The starting design was a 125-residue nanobody modelled against a DUF3024 domain-containing protein from Spirochaetota. All structures and binding outcomes described here were computed predictions, not measurements.

Target sequence: MAFTENERKNVTNLMNVFIDTRRPPESVRDRVDLGYRIERQSIIIYELRRSFRGNEMEEIPVAKTTYIQKDKKWKIYWMRADLKWHSYYPEPEVTDIEKFITIVDEDLDGCFWG

Starting nanobody: QVQLVESGGGLVQAGGSLRLACIASGRTDSIKAMAWFRQAPGKEREFVAAINWRTGIAYYGESVKGRFTISRDNAKNTVYLQMNRLKPEDTAVYFCAANNYLLSIRGLADYYDFWGQGTQVTVSS

Residues are numbered sequentially along each chain, not by an antibody scheme. The nanobody sat mainly on its CDR3 loop. There, Tyr101 rested against target Pro24 and Pro25, while Leu102 and Leu103 met target Trp113. The loop's backbone hydrogen-bonded to target Arg22, Glu47 and Trp113. Binder Asp110 paired with target Arg31, and binder Tyr111 hydrogen-bonded to target Glu47 and Arg49. CDR2 lay along the target's C-terminal stretch, from Glu106 to Gly114. Each variant was built from the best design so far, called the parent sequence.

## Variant 1: p.Leu108Glu

The p.Leu108Glu variant was predicted to bind the target worse. Neither side chain made a lasting target contact from this CDR3 position. Elsewhere, three binder residues gained hydrogen bonds while Ile57 and Arg106 lost packing, a mixed picture that did not explain the decline. The parent sequence was kept.

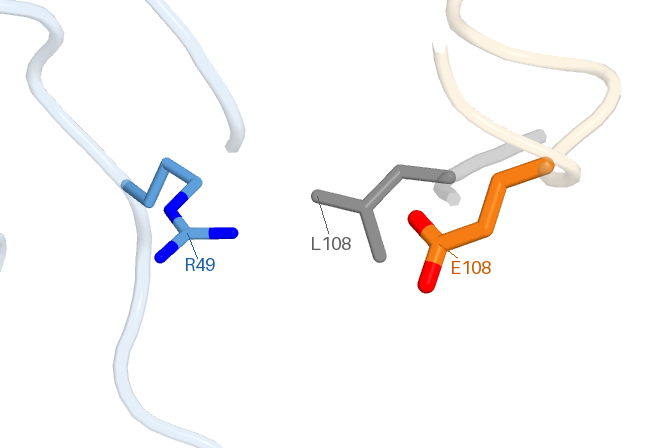
Binder p.Leu108Glu with target Arg49, showing the old side chain in gray, the new one in orange and the target in blue. In every panel, a dashed line is a polar contact in that particular model; the text counts only contacts that most of the models share.

## Variant 2: p.Lys32Arg and p.Leu108Pro

For the variant combining p.Lys32Arg in CDR1 with p.Leu108Pro in CDR3, predicted affinity rose. Neither position touched the target consistently, before or after. Binder Leu102 replaced Leu103 against target Leu34, and binder Ser104 traded side-chain hydrogen bonds with target Glu47 and Arg49 for one with Gly114. Proline restricts the backbone and may have reshaped the loop, but neither substitution could be credited alone. Both entered the parent sequence.

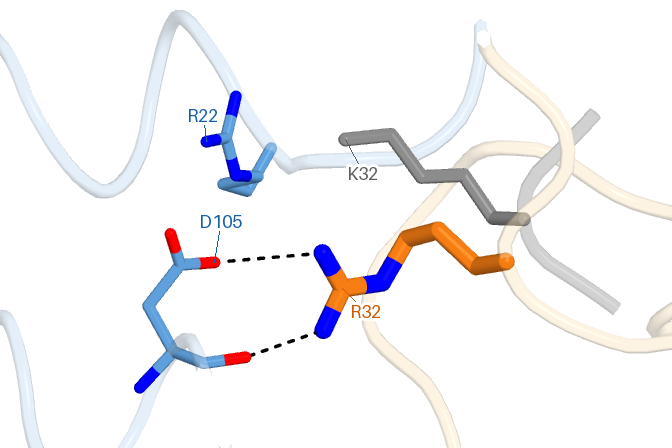
Binder p.Lys32Arg with target Arg22 and Asp105.

## Variant 3: p.Tyr101Ser and p.Asp110Gly

When p.Tyr101Ser and p.Asp110Gly were introduced into CDR3, modelled binding was greatly weakened. The tyrosine had covered target Arg23, Pro24 and Pro25, whereas the small serine reached only Pro24. Glycine gave up the salt bridge to target Arg31 and merely grazed Val32. Aromatic rings stack well on proline, so losing this one was plausibly costly, although either substitution could have contributed. Both were discarded.

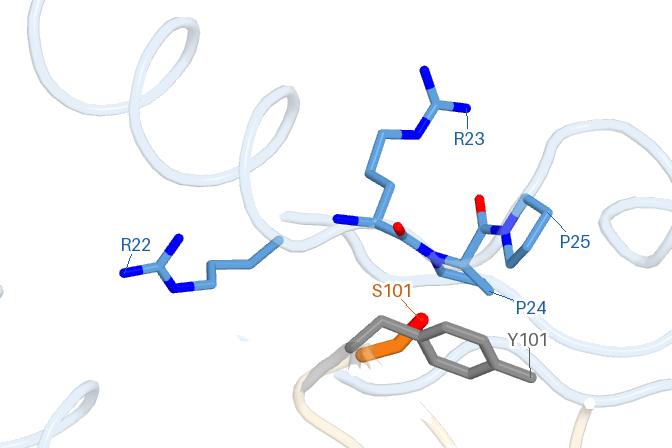
Binder p.Tyr101Ser with target Arg22, Arg23, Pro24 and Pro25.

## Variant 4: p.Thr55Pro and p.Asp110Glu

The variant carrying p.Thr55Pro and p.Asp110Glu was predicted to bind worse. In CDR2, proline kept threonine's contact with target Leu108, but neighbouring Arg54 stopped packing against target Glu106. In CDR3, the longer glutamate lay against target Val32 and, despite its unchanged charge, lost the salt bridge to Arg31. The two effects could not be separated, and neither substitution was retained.

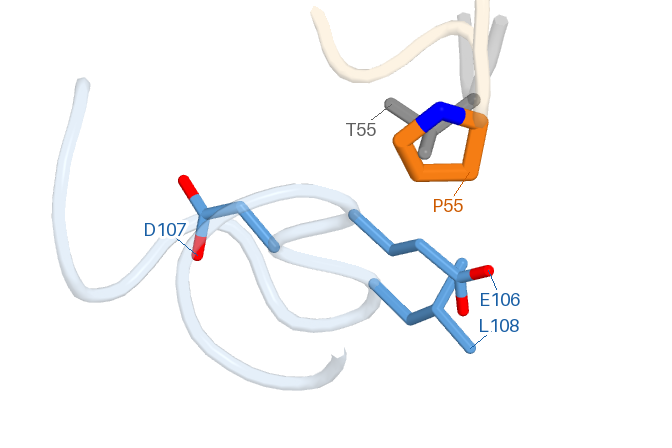
Binder p.Thr55Pro with target Glu106, Asp107 and Leu108.

## Variant 5: p.Leu102Ile

For the p.Leu102Ile variant, computed affinity fell relative to the parent sequence. This CDR3 residue kept its backbone hydrogen bond to target Arg22 and its contacts with Leu34 and Trp113, but exchanged hydrophobic Phe18 for charged Asp105. Isoleucine branches closer to the backbone, which probably suited this nonpolar patch less well. Leucine stayed.

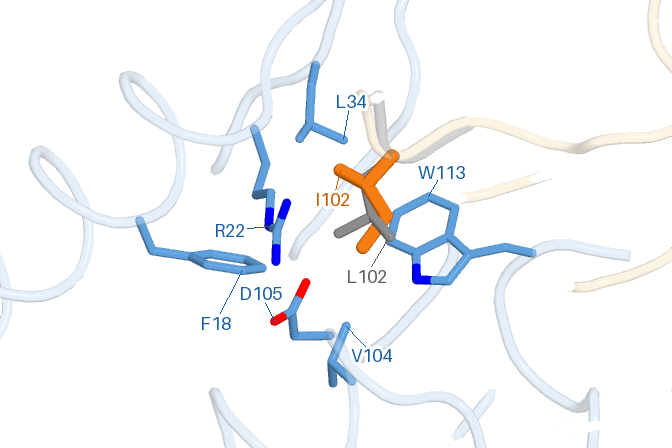
Binder p.Leu102Ile with target residues including Phe18, Arg22, Asp105 and Trp113.

## Variant 6: p.Ser104His

Introducing p.Ser104His left predicted binding essentially unchanged. Histidine kept this CDR3 position's backbone hydrogen bond to target Glu47, added bonds to Glu47 and Phe112, and leaned on Glu47 and Trp113. However, serine's bond to target Gly114 disappeared, as did a salt bridge from binder Arg54 and some packing by Leu102 and Leu103. Gains and losses may have cancelled, and serine was kept.

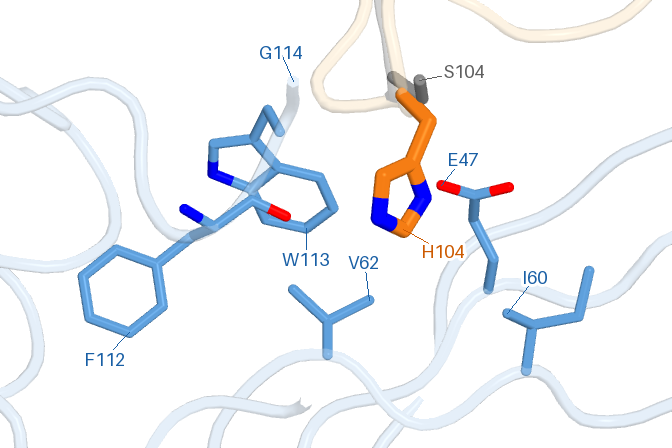
Binder p.Ser104His with target residues including Glu47, Phe112, Trp113 and Gly114.

## Variant 7: p.Ile57Leu

The p.Ile57Leu variant was predicted to bind the target better. Both isomers rested against target Asp109, so the benefit of this CDR2 change may have been indirect. Binder Asn52 gained a hydrogen bond to target Gly114, and binder Ile105 settled against the same residue, although binder Tyr59, Leu103 and Ser104 each lost a contact. Leu57 joined the parent sequence.

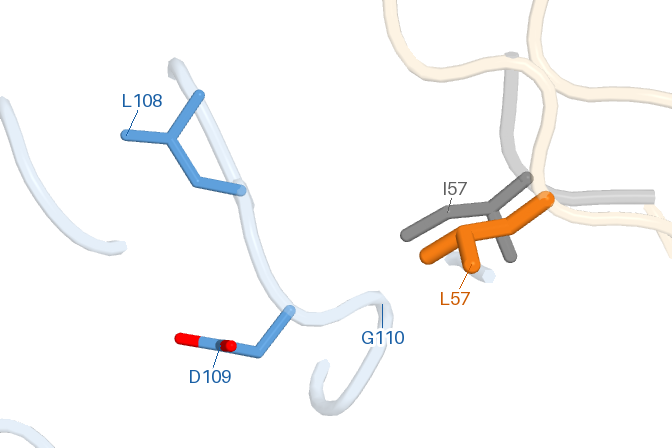
Binder p.Ile57Leu with target Leu108, Asp109 and Gly110.

## Variant 8: p.Asp110Leu

For the p.Asp110Leu variant, predicted affinity stayed level. In this parent sequence the aspartate only brushed target Arg31 and Val32, while leucine packed against both. A negative charge therefore seemed dispensable here, at least when nonpolar contact took its place. The substitution was not carried forward.

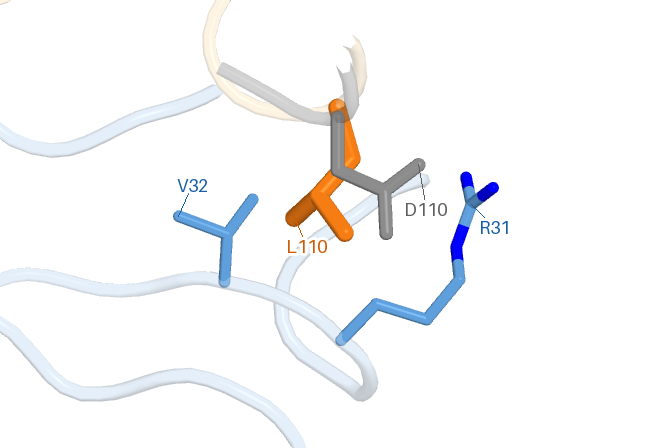
Binder p.Asp110Leu with target Arg31 and Val32.

## Variant 9: p.Tyr111Phe

When p.Tyr111Phe was introduced, computed binding was greatly weakened. Phenylalanine still lay against target Val32, Glu47 and Arg49, but without a hydroxyl it could not hydrogen-bond to Glu47. No other contact changed, suggesting that this bond mattered, perhaps because covering a carboxylate without offering it a partner is costly. Tyrosine was retained.

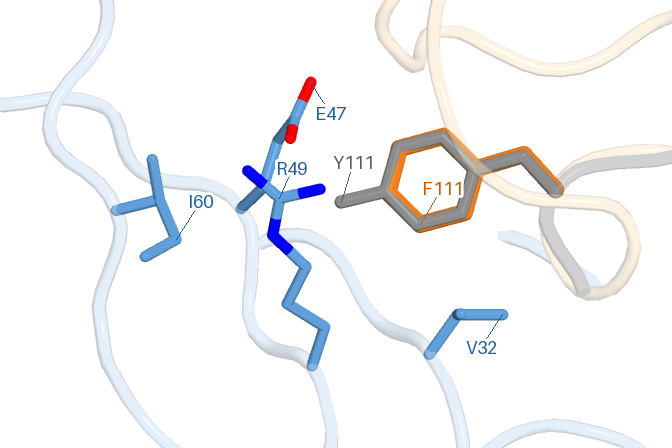
Binder p.Tyr111Phe with target Val32, Glu47, Arg49 and Ile60.

## Variant 10: p.Arg106Glu

The p.Arg106Glu variant was predicted to bind worse. This CDR3 arginine had only skimmed target Gly110, Trp113 and Gly114, and glutamate made no persistent contact. Binder Leu57 also left target Asp109, although binder Asp110 and Tyr111 gained contacts. The target's C-terminal stretch is acidic, so the charge reversal may have introduced repulsion at a distance. Arginine stayed.

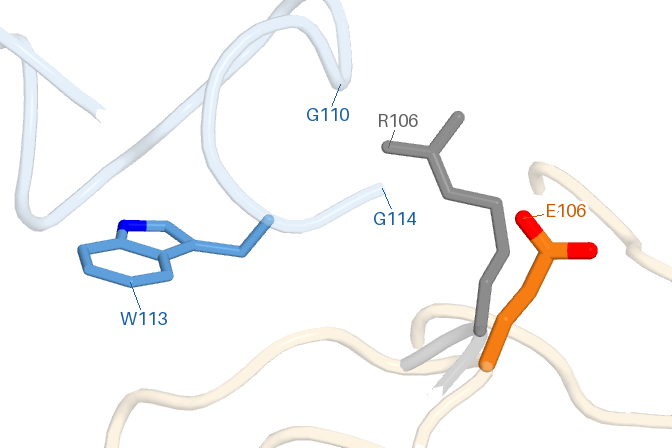
Binder p.Arg106Glu with target Gly110, Trp113 and Gly114.

## Variant 11: p.Tyr111Asp

For the p.Tyr111Asp variant, modelled affinity fell. Aspartate formed a salt bridge with target Arg49, but surrendered the ring's packing against Val32, Glu47 and Arg49, along with the hydrogen bond to Glu47. One new charge pair apparently could not replace all this, and the variant was set aside.

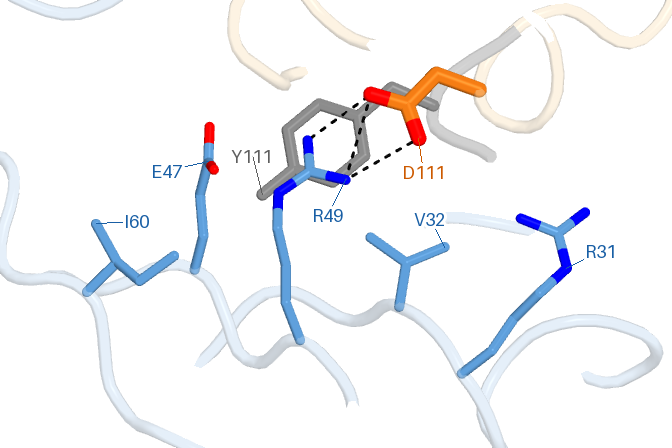
Binder p.Tyr111Asp with target residues including Val32, Glu47 and Arg49.

## Variant 12: p.Tyr111Arg

Introducing p.Tyr111Arg into the parent sequence weakened predicted binding. Arginine lost tyrosine's packing and hydrogen bond and placed a positive charge beside target Arg49. Since both charges fared poorly, the site seemed to prefer a ring bearing a hydroxyl, though the contacts did not explain why phenylalanine had cost even more. Tyrosine remained.

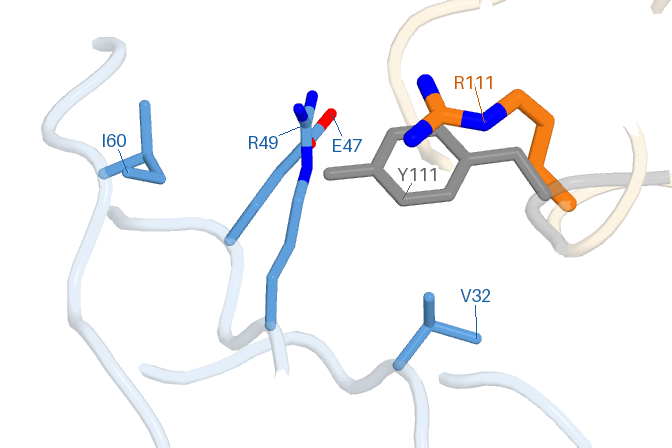
Binder p.Tyr111Arg with target Val32, Glu47, Arg49 and Ile60.

## Variant 13: p.Arg32His

The p.Arg32His variant was predicted to bind about as well as the parent sequence. By now, the CDR1 arginine made a salt bridge and a hydrogen bond with target Asp105, but sat near the positive target Arg22. Histidine instead touched target Trp113. Shedding an attraction and a repulsion together may have evened out. Arginine was kept.

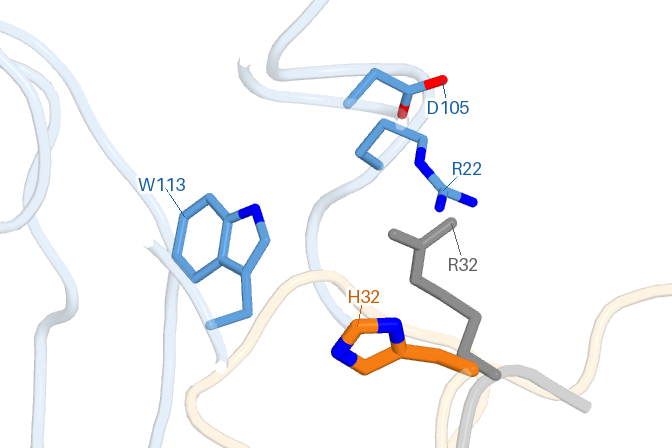
Binder p.Arg32His with target Arg22, Asp105 and Trp113.

## Variant 14: p.Asp113Gly

For the p.Asp113Gly variant, computed affinity rose. This CDR3 aspartate had made only glancing contact with target Pro25 and Val28, and glycine made none that lasted. Binder Leu103 regained target Leu34, while binder Leu57 lost target Asp109. Removing a charge or freeing the backbone may have helped the loop settle, though the contacts left the cause open. Gly113 entered the parent sequence.

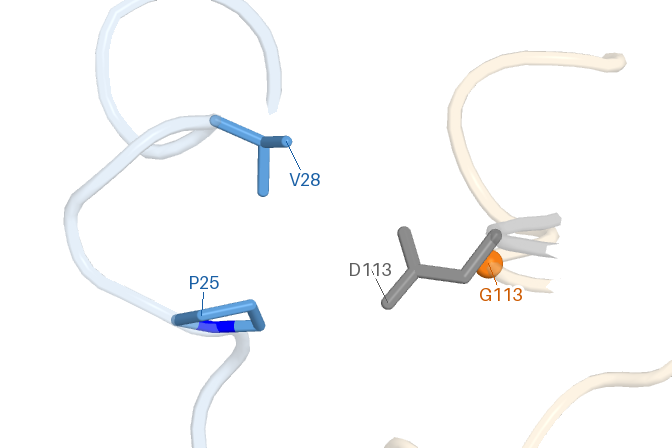
Binder p.Asp113Gly with target Pro25 and Val28.

## Variant 15: p.Ile105Tyr

When p.Ile105Tyr was introduced into CDR3, predicted binding was weakened. Tyrosine preserved the backbone hydrogen bond to target Trp113 and the contact with Gly114, and added packing against Trp113. Further contacts appeared elsewhere, but binder Asn52 lost its hydrogen bond to target Gly114. The larger ring may have crowded the target's C-terminus. Isoleucine stayed.

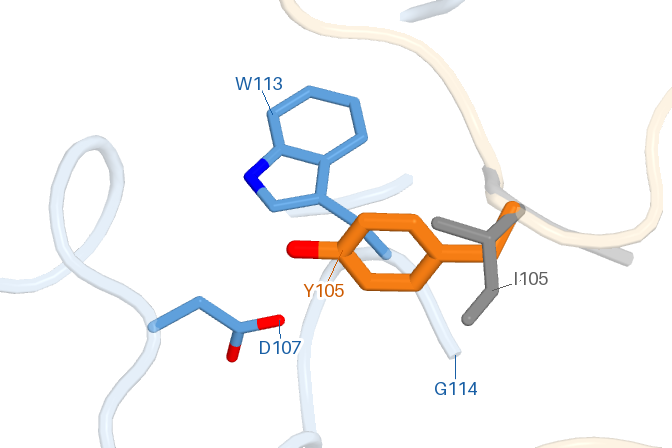
Binder p.Ile105Tyr with target Asp107, Trp113 and Gly114.

## Variant 16: p.Leu102Thr

The p.Leu102Thr variant was predicted to bind worse. Threonine still engaged target Arg22 and Trp113 but no longer reached Phe18, and binder Leu103 lost target Leu34. Isoleucine had also missed Phe18, supporting the inference that leucine's reach mattered. The parent sequence was kept.

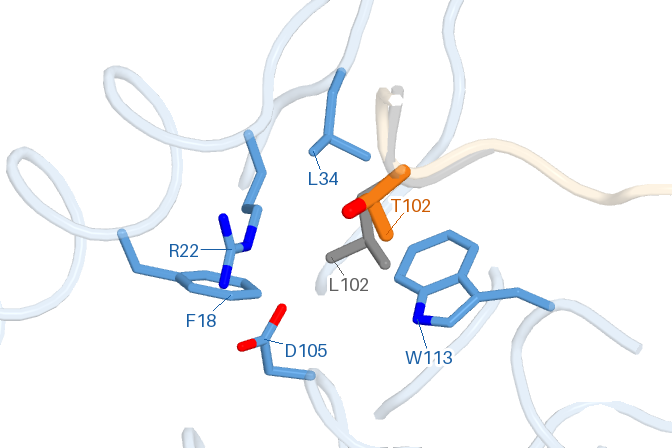
Binder p.Leu102Thr with target residues including Phe18, Arg22, Leu34 and Trp113.

## The resulting design

The best sequence overall was: QVQLVESGGGLVQAGGSLRLACIASGRTDSIRAMAWFRQAPGKEREFVAAINWRTGLAYYGESVKGRFTISRDNAKNTVYLQMNRLKPEDTAVYFCAANNYLLSIRGPADYYGFWGQGTQVTVSS

It carried p.Lys32Arg, p.Ile57Leu, p.Leu108Pro and p.Asp113Gly, and was predicted to bind far better than the starting design, with a confidently modelled interface. All four substitutions lay outside the main contact positions.

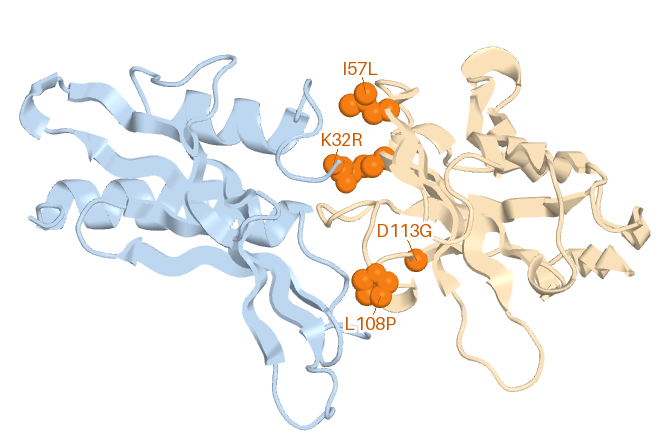
The final complex, with the target in pale blue, the binder in pale orange and side chains that differ from the start as orange spheres.

Against this target, the predictions favored a CDR3 whose backbone hydrogen-bonded from positions 102, 104 and 105 to target Arg22, Glu47 and Trp113. The clearest side-chain preferences were tyrosine at binder position 111, with its ring on target Val32 and Arg49 and its hydroxyl on Glu47, and leucine at binder position 102, reaching target Phe18. An aromatic ring at binder position 101, over target Pro24 and Pro25, also looked valuable, though it was never changed alone. In CDR2, leucine was preferred to isoleucine at 57, while Asn52, Arg54 and Tyr59 held the target's C-terminal stretch.

The binder tolerated histidine at 32 or 104 and leucine at 110, and did better with glycine than aspartate at 113. The predictions disfavored glutamate at binder positions 106 and 108, beta-branched residues at 102, a bulky tyrosine at 105, and every tested replacement of Tyr111, above all the one that removed only its hydroxyl.